# Tuning a nanobody against a Gcp-like protein

The target is a Gcp-like domain-containing protein from Mycoplasmatota: MNLFYDTCLDDLVIILFDQHFNLIAFKKIDKLNKKVDVVPKLTKDILDENNLNINNIKSFYLNIGPGSFTGSRIAVTYLKTIAQILKTDIYTTTSYLLINKQTKNHIIYLKSSKYSCYEIILDQNKNVISTSLIQNKQIDEINYTDLIYNFSNYLDIFTKVDNLENLKVMYFHEPQIGDIK

The starting nanobody is: QVQLQESGGGLVQAGDSLRLSCAASGRGFSINYMGWFRQAPGKEREFVAGIEWSDGKAHYADFVKGRFTISRDNVKNTVYLQMNSLKPEDTAVYYCAADIVRLIGGHRYYTLYWGQGTQVTVSS

Predicted starting complex, target first:
Amino acid sequence: MNLFYDTCLDDLVIILFDQHFNLIAFKKIDKLNKKVDVVPKLTKDILDENNLNINNIKSFYLNIGPGSFTGSRIAVTYLKTIAQILKTDIYTTTSYLLINKQTKNHIIYLKSSKYSCYEIILDQNKNVISTSLIQNKQIDEINYTDLIYNFSNYLDIFTKVDNLENLKVMYFHEPQIGDIK
Amino acid sequence: QVQLQESGGGLVQAGDSLRLSCAASGRGFSINYMGWFRQAPGKEREFVAGIEWSDGKAHYADFVKGRFTISRDNVKNTVYLQMNSLKPEDTAVYYCAADIVRLIGGHRYYTLYWGQGTQVTVSS
């Protein structure tokens, strides 16, 4: 059994797959600001509803951002703690790799504020060339229906975490939340 | 509580057609997506077809394109699978799946429900 988490953007998404990445169940809550208590609860609910416990999970799959500062940290902190105790494998991807996989666009716009977004430009190998803050651009959103029902097609954008101490949230560099304060 | 009820399965001969139906019933929900999966004996459950509820956009597995058509009735909360030119390889239990939305505390909660399945048997 495998679990996927995305807490980085506006929505909370948790997906349960079997050993071959066939869909078993999912929980999604749209536009949830306070995710910290909800992540453990939905994890327990999805496992209990399927007669599983956390020991039955072979691997975690995780979006590490970029996204909201608090949202990006919730799943990383929660899953890192579990994986340290249970020796569960962790695989990671990013918000822009998810969008690139769905759209094939190498210029990606992620929310920053009401009137601004981050422009992220990828090379042909999907490495970040640049990030910039841009005004009045329509943001890209993740199609979670496609992710949920076609998850095995996304396995190539995930990277295994070899050392849990190196598992970190991906943050935007320009502007940073703390720059003004 | 939401319940999914499949119907329309049966025994047919190769080349025949069947129409599967799945109705969602219950209180306080809406549908985001509905679809069909199938499982043959000794095989894993596989996606067959799905439909997005808001705009009716259909998705098909490669093995069924051109033979199966998915459609919906928004009023009856029912999804249909028209299966034409059936082959013995289509023999399986067909499961309805629904992405169900509930509004709780100002937030939309999405979860997956499965039907009990309906047997389709295609003889040569």
């Amino acid at each position: 059994m495998n679990l996927f988490y995305d807490t980085c953007l506006d929505d909370l998404v948790i997906i349960l797959f079997d050993q071959h990445f066939n869909l078993i169940a999912f929980k999604k809550i749209d536009k949830l600001n306070k995710k910290v208590d909800v992540v453990p609860k939905l994890t327990k609910d999805i496992l209990d509803e399927n007669n599983l416990n956390i020991n039955n999970i072979k691997s975690f799959y995780l979006n590490i951002g970029p996204g909201s500062f608090t949202g990006s940290r919730i799943a990383v902190t929660y899953l890192k703690t579990i994986a340290q105790i249970l020796k569960t494998d962790i695989y990671t991807t990013t918000s822009y790799l998810l969008i690139n996989k769905q759209t094939k666009n190498h210029i990606i716009y992620l929310k920053s504020s009401k009137y601004s977004c981050y422009e992220i430009i990828l090379d042909q190998n999907k490495n970040v060339i640049s990030t910039s803050l841009i005004q009045n651009k329509q943001i890209d959103e993740i199609n979670y229906t496609d992710l949920i029902y076609n998850f095995s097609n996304y396995l190539d954008i995930f990277t295994k975490v070899d050392n849990l101490e190196n598992l970190k949230v991906m943050y935007f560099h320009e502007p940073q939340i703390g720059d003004i304060k | 509580q939401v319940q999914l009820q499949e119907s329309g399965g049966g025994l047919v001969q190769a080349g025949d057609s069947l129409r599967l139906s799945c109705a969602a019933s219950g209180r306080g929900f809406s549908i985001n997506y509905m679809g069909w999966f199938r499982q043959a004996p000794g095989k894993e459950r596989e996606f067959v077809a799905g439909i997005e509820w808001s705009d009716g956009k259909a998705h098909y597995a490669d093995f069924v394109k051109g033979r199966f058509t998915i459609s919906r009735d928004n009023v009856k909360n029912t999804v249909y699978l028209q299966m034409n030119s059936l082959k013995p390889e289509d023999t399986a239990v067909y499961y309805c799946a629904a992405d169900i939305v509930r509004l709780i505390g100002g937030h939309r909660y999405y979860t997956l429900y499965w039907g009990q399945g309906t047997q389709v048997t295609v003889s040569s």

The site centers on a target strand, I24 to I29, with its flanking loops and the nearby helix residues T145 and Y149. The nanobody's CDR3 loop runs alongside the strand, hydrogen bonding backbone to backbone, while CDR1 and the framework add contacts nearby. Residues are numbered sequentially along each chain, not by an antibody scheme.

Each step applies one or two swaps to the running best nanobody and is compared with it. All structures and binding effects here are computed, and only experiments could confirm them.

## 1. What happens with D to R at position 99 and T to D at position 111?

Predicted affinity is far lower, so the starting design stays. Its CDR3 residue D99 rests against target F26, and its T111 hydrogen bonds to the F26 backbone. The variant has no reliable docked position, and neither charge change can be blamed individually.

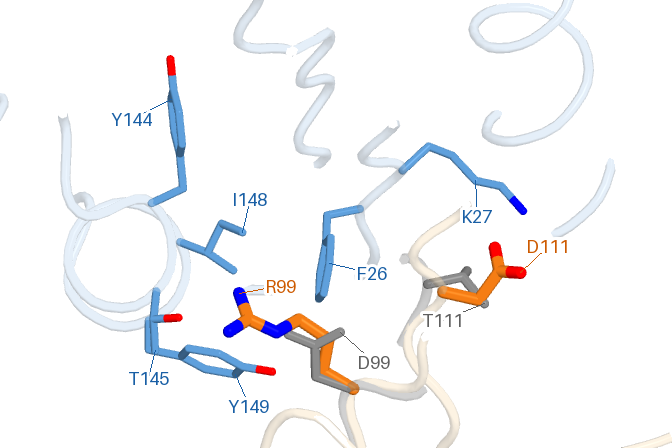
D to R at 99 and T to D at 111 are overlaid on the earlier pose near target F26, K27 and Y149, with old side chains gray, new ones orange and target residues blue. These views use one predicted model apiece and draw its polar contacts as dashes; the text counts only contacts that most of the models share.

## 2. What does T to Y at position 111 do?

The predicted effect is strongly negative, and the swap is dropped. Threonine's small side chain reaches the backbone of target F26, whereas tyrosine yields no convincing complex. A bulky ring may not fit so close to the strand.

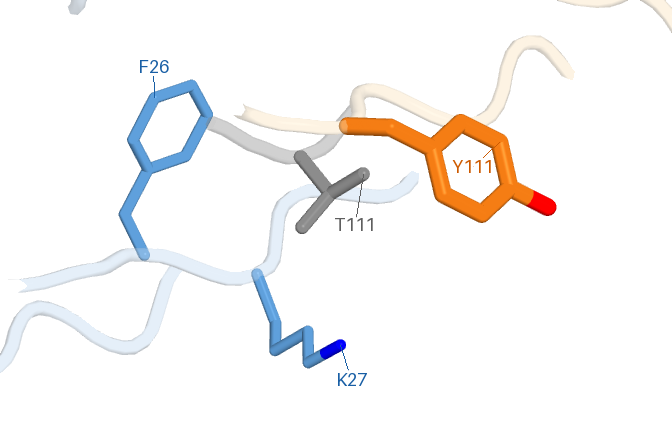
T to Y at 111 appears beside target F26 and K27.

## 3. How does Y to H at position 33 fare?

Predicted affinity is about the same, and tyrosine stays. In CDR1, Y33 leans on target T145 and Y149, which the smaller histidine only grazes. Close packing here seems to contribute little.

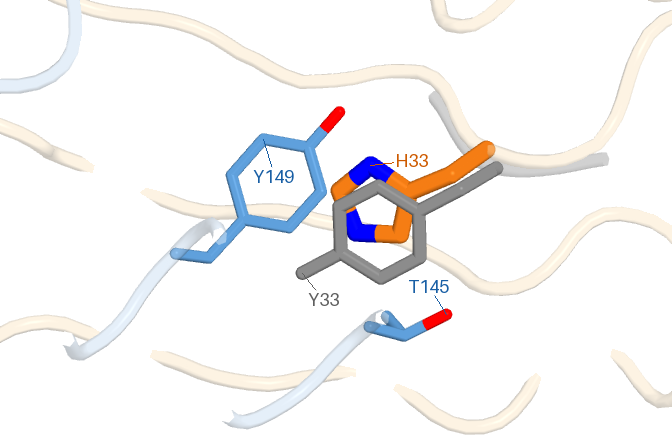
Y to H at 33 is shown with target T145 and Y149.

## 4. What comes of R to K at position 108?

Predicted affinity is higher, making this the running best. Lysine keeps this CDR3 position's backbone hydrogen bonds and packing with target D30, but arginine's salt bridge disappears, as does binder Y110's contact with D30. These losses do not explain the gain, though they suggest the salt bridge is dispensable.

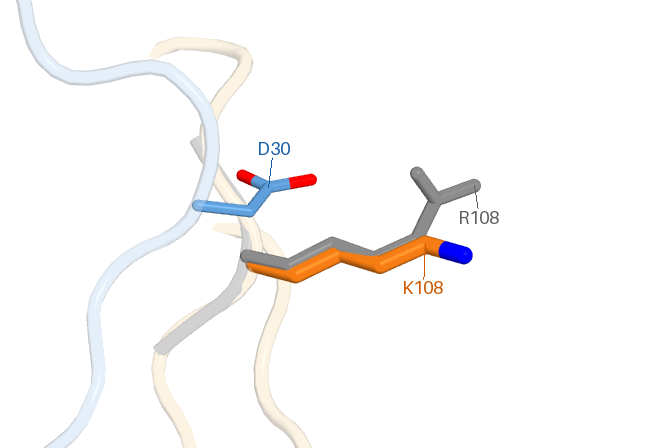
R to K at 108 appears next to target D30.

## 5. What about Y to N at position 109 with T to Y at position 111?

The pair has a large negative predicted effect and is discarded. In the running best, binder Y109 lies against target I29, while binder T111 hydrogen bonds to target K27 and the F26 backbone. The variant docks differently, with its N109 backbone bonding to target Y96 and its Y111 brushing target Y96 and V128. Tyrosine at 111 is already costly alone, so asparagine's share is unclear.

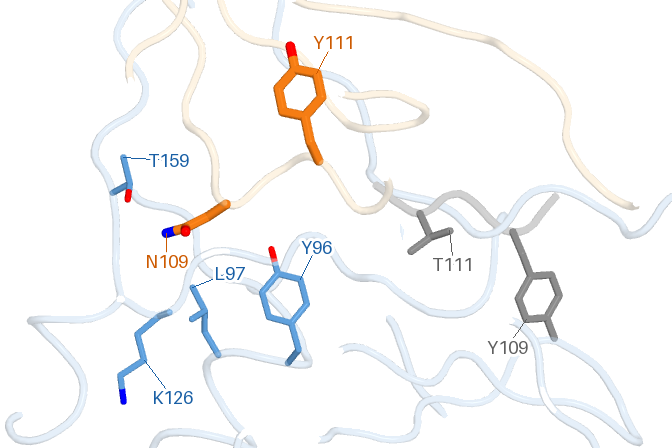
Y to N at 109 and T to Y at 111 appear near target Y96, L97, K126 and T159, with the old binder overlaid on the new pose.

## 6. What does L to Y at position 112 do?

Predicted affinity is much lower, so leucine stays. This CDR3 residue nestles against a hydrophobic patch of target L23, A25 and F26. With tyrosine, the nanobody cannot be placed confidently, perhaps because the larger, polar-tipped ring suits that patch poorly.

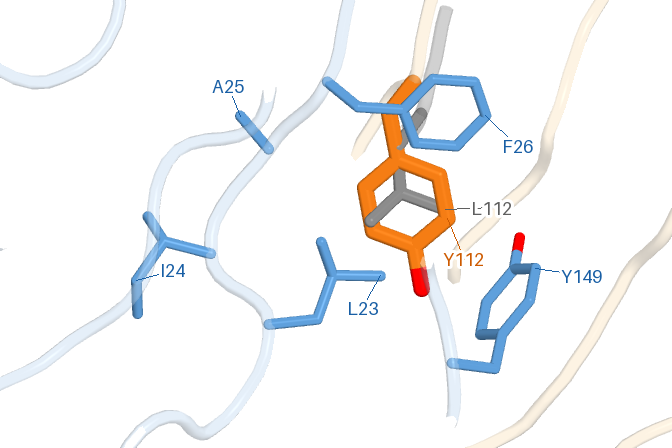
L to Y at 112 is shown with target L23 through F26 and Y149.

## 7. How do Y to K at position 109 and L to Y at position 112 fare together?

The predicted effect is again strongly negative, and neither is kept. The swaps replace the side chains covering target I29 and the hydrophobic patch, and no trustworthy pose emerges. Since tyrosine at 112 does similar damage alone, this says little about lysine at 109.

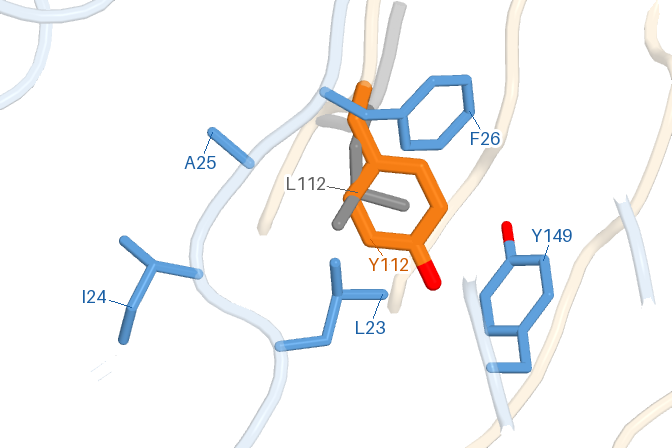
L to Y at 112 is overlaid on the earlier pose beside target L23 through F26 and Y149.

## 8. What follows from Y to E at position 109 and L to F at position 112?

Predicted affinity ends up far lower, leaving the running best unchanged. A charge replaces the ring on target I29, and a ring replaces the leucine on the hydrophobic patch. Either could disturb packing, but there is no dependable complex to inspect.

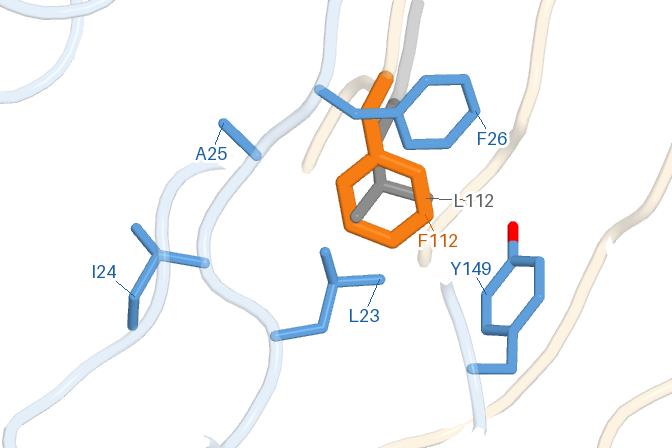
L to F at 112 appears with target L23 through F26 and Y149.

## 9. What happens with Y to I at position 110?

The predicted effect is roughly neutral, and tyrosine stays. Isoleucine preserves the packing and backbone hydrogen bond with target K28 and also touches target F26. Binder D99 gains a hydrogen bond and packing with target Y149, while binder T111 trades its hydrogen bonds for packing against target K27. These changes may cancel out.

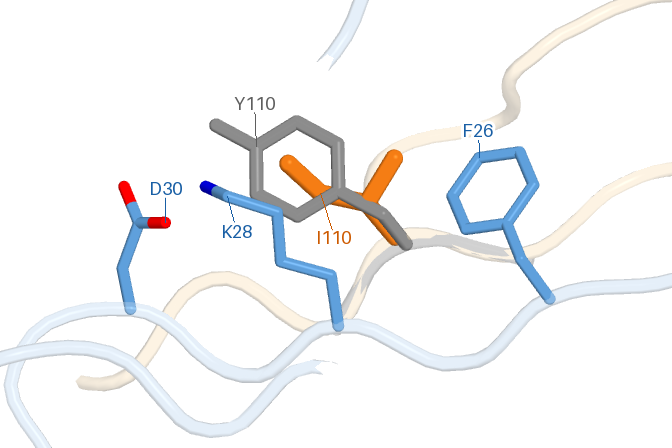
Y to I at 110 is shown beside target F26, K28 and D30.

## 10. What does Y to W at position 33 do?

Predicted affinity is essentially unchanged, so the swap is not carried forward. Either ring lies against target Y149. Binder E44 loses its hydrogen bond to target H20, and binder T111 loses those to target F26 and K27, with no evident net cost.

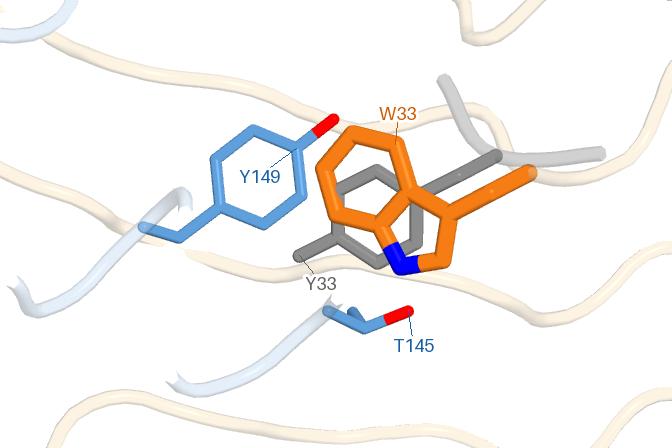
Y to W at 33 appears with target T145 and Y149.

## 11. How does L to K at position 112 fare?

This swap gives far lower predicted affinity and is set aside. Leucine covers target L23, A25 and F26, while the lysine variant finds no reliable pose. Burying a charge against that nonpolar surface is probably expensive.

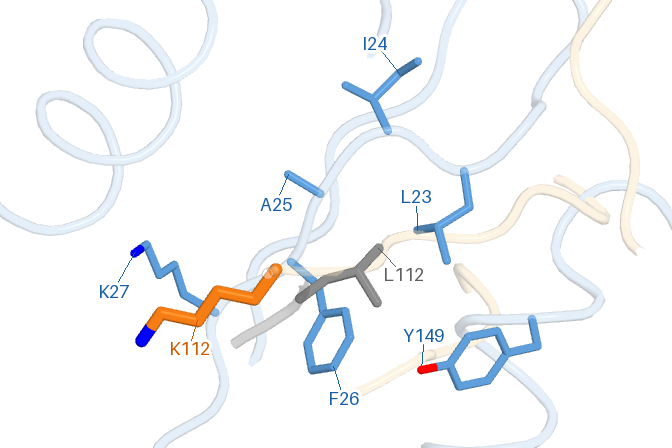
L to K at 112 is overlaid on the earlier pose near target L23 through K27 and Y149.

## 12. What comes of Y to H at position 110 and T to D at position 111?

The predicted effect is positive, and both swaps join the running best. Binder H110 keeps tyrosine's contacts with target K28 and adds packing and a hydrogen bond with target D30. Binder D111 exchanges threonine's hydrogen bonds for a salt bridge to target K27, although it also sits near the like-charged target E49.

The new polar pairings may outweigh that repulsion and the hydrogen bonds lost between binder H107 and K108 and the target's D30–K31 loop. Neither swap can take sole credit. Aspartate is evidently acceptable at 111 here, which casts suspicion on the arginine in step 1.

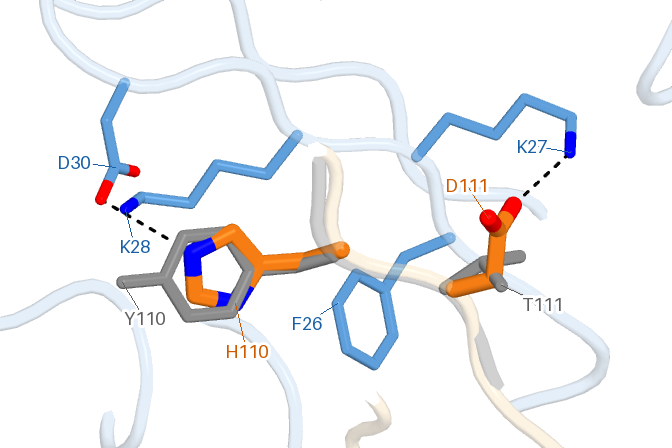
Y to H at 110 and T to D at 111 are shown with target F26, K27, K28 and D30.

## 13. What does L to F at position 112 do alone?

Predicted affinity is lower, and leucine remains. Phenylalanine still meets target L23, A25 and F26 and also reaches target Y149, while binder H107 regains a hydrogen bond to the target's K31 backbone. The added contacts do not account for the decline, but a flat ring may fit less comfortably than leucine.

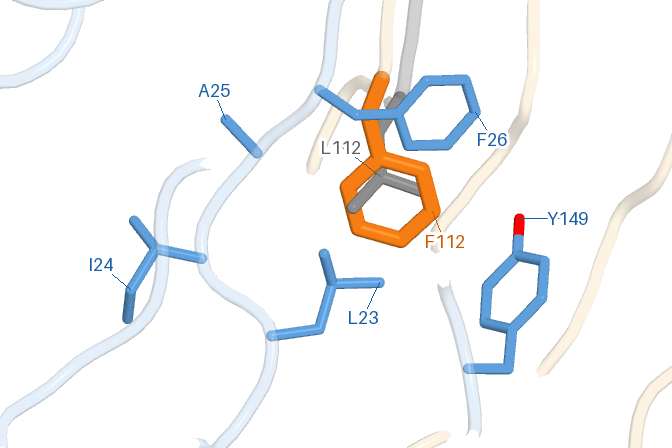
L to F at 112 is drawn beside target L23 through F26 and Y149.

## 14. What about K to Q at position 108 with L to I at position 112?

The predicted effect is large and negative, so both are dropped. Glutamine keeps lysine's contacts with target D30, and isoleucine touches the same patch as leucine. In the framework, F37 gains contact with target L23 and E44 loses its hydrogen bond to target N22. Such small shifts hardly explain the result. The lost positive charge or the altered branching could matter, but neither is tested alone.

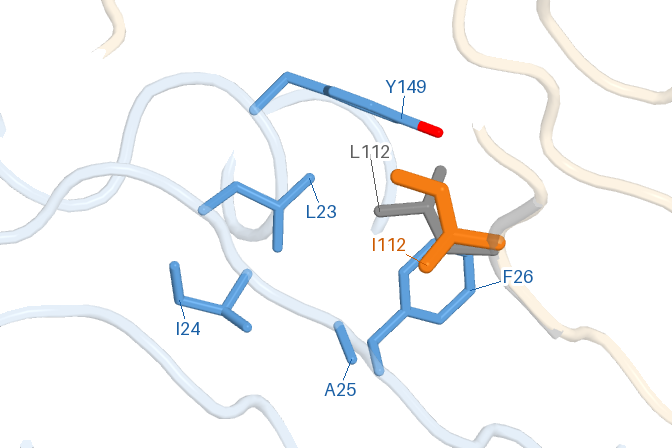
L to I at 112 appears with target L23 through F26 and Y149.

## 15. What happens with D to E at position 99?

Predicted affinity is far higher, and the swap is kept. Glutamate stays against target F26 and adds a hydrogen bond to target Y149, plausibly because its extra carbon gives the same charge a better reach. Elsewhere, binder E52 in CDR2 now touches target T145, binder H107 bonds to the target's K31 backbone, and binder F37 loses contact with target Y149.

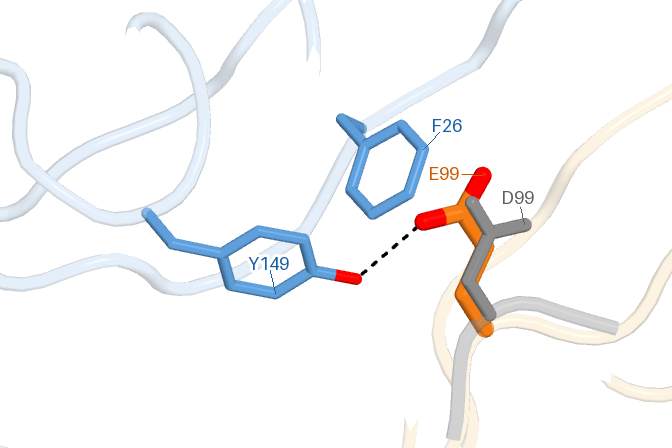
D to E at 99 is shown with target F26 and Y149.

## What this target wants from a binder

The overall best design carries E99, K108, H110 and D111, and has a confidently modelled interface and far higher predicted affinity than the start: QVQLQESGGGLVQAGDSLRLSCAASGRGFSINYMGWFRQAPGKEREFVAGIEWSDGKAHYADFVKGRFTISRDNVKNTVYLQMNSLKPEDTAVYYCAAEIVRLIGGHKYHDLYWGQGTQVTVSS

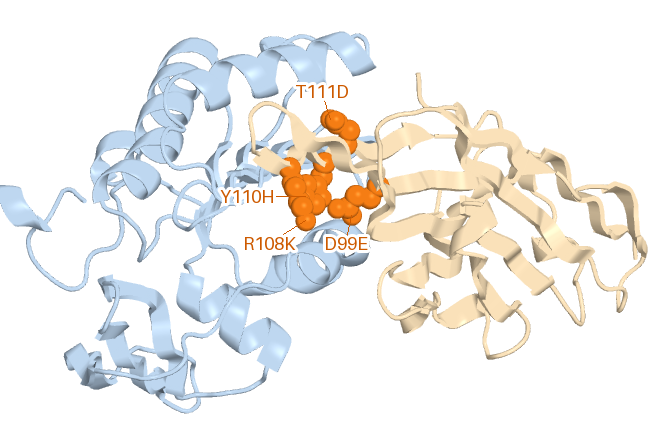
The whole final complex has the target in pale blue and the binder in pale orange, with side chains that differ from the start as orange spheres.

The predictions favor a CDR3 that follows the target strand, with binder positions 108 and 110 pairing with the backbones of target D30 and K28. They prefer lysine to arginine at 108. They also favor histidine at 110 and aspartate at 111 as a pair, offering polar partners to target D30 and K27. At 99 they favor glutamate, an acid long enough to span target F26 and Y149.

On the target's L23, A25 and F26 patch, the preferred residue is leucine at binder position 112. The predictions argue against tyrosine, lysine and, less strongly, phenylalanine there, and against tyrosine at 111. Isoleucine at 112 is suspect but never isolated. Keeping binder Y109 against target I29 is the cautious choice, since its replacements all come with another unfavorable swap. Binder position 33 is more forgiving, with similar predicted affinity for tyrosine, histidine and tryptophan.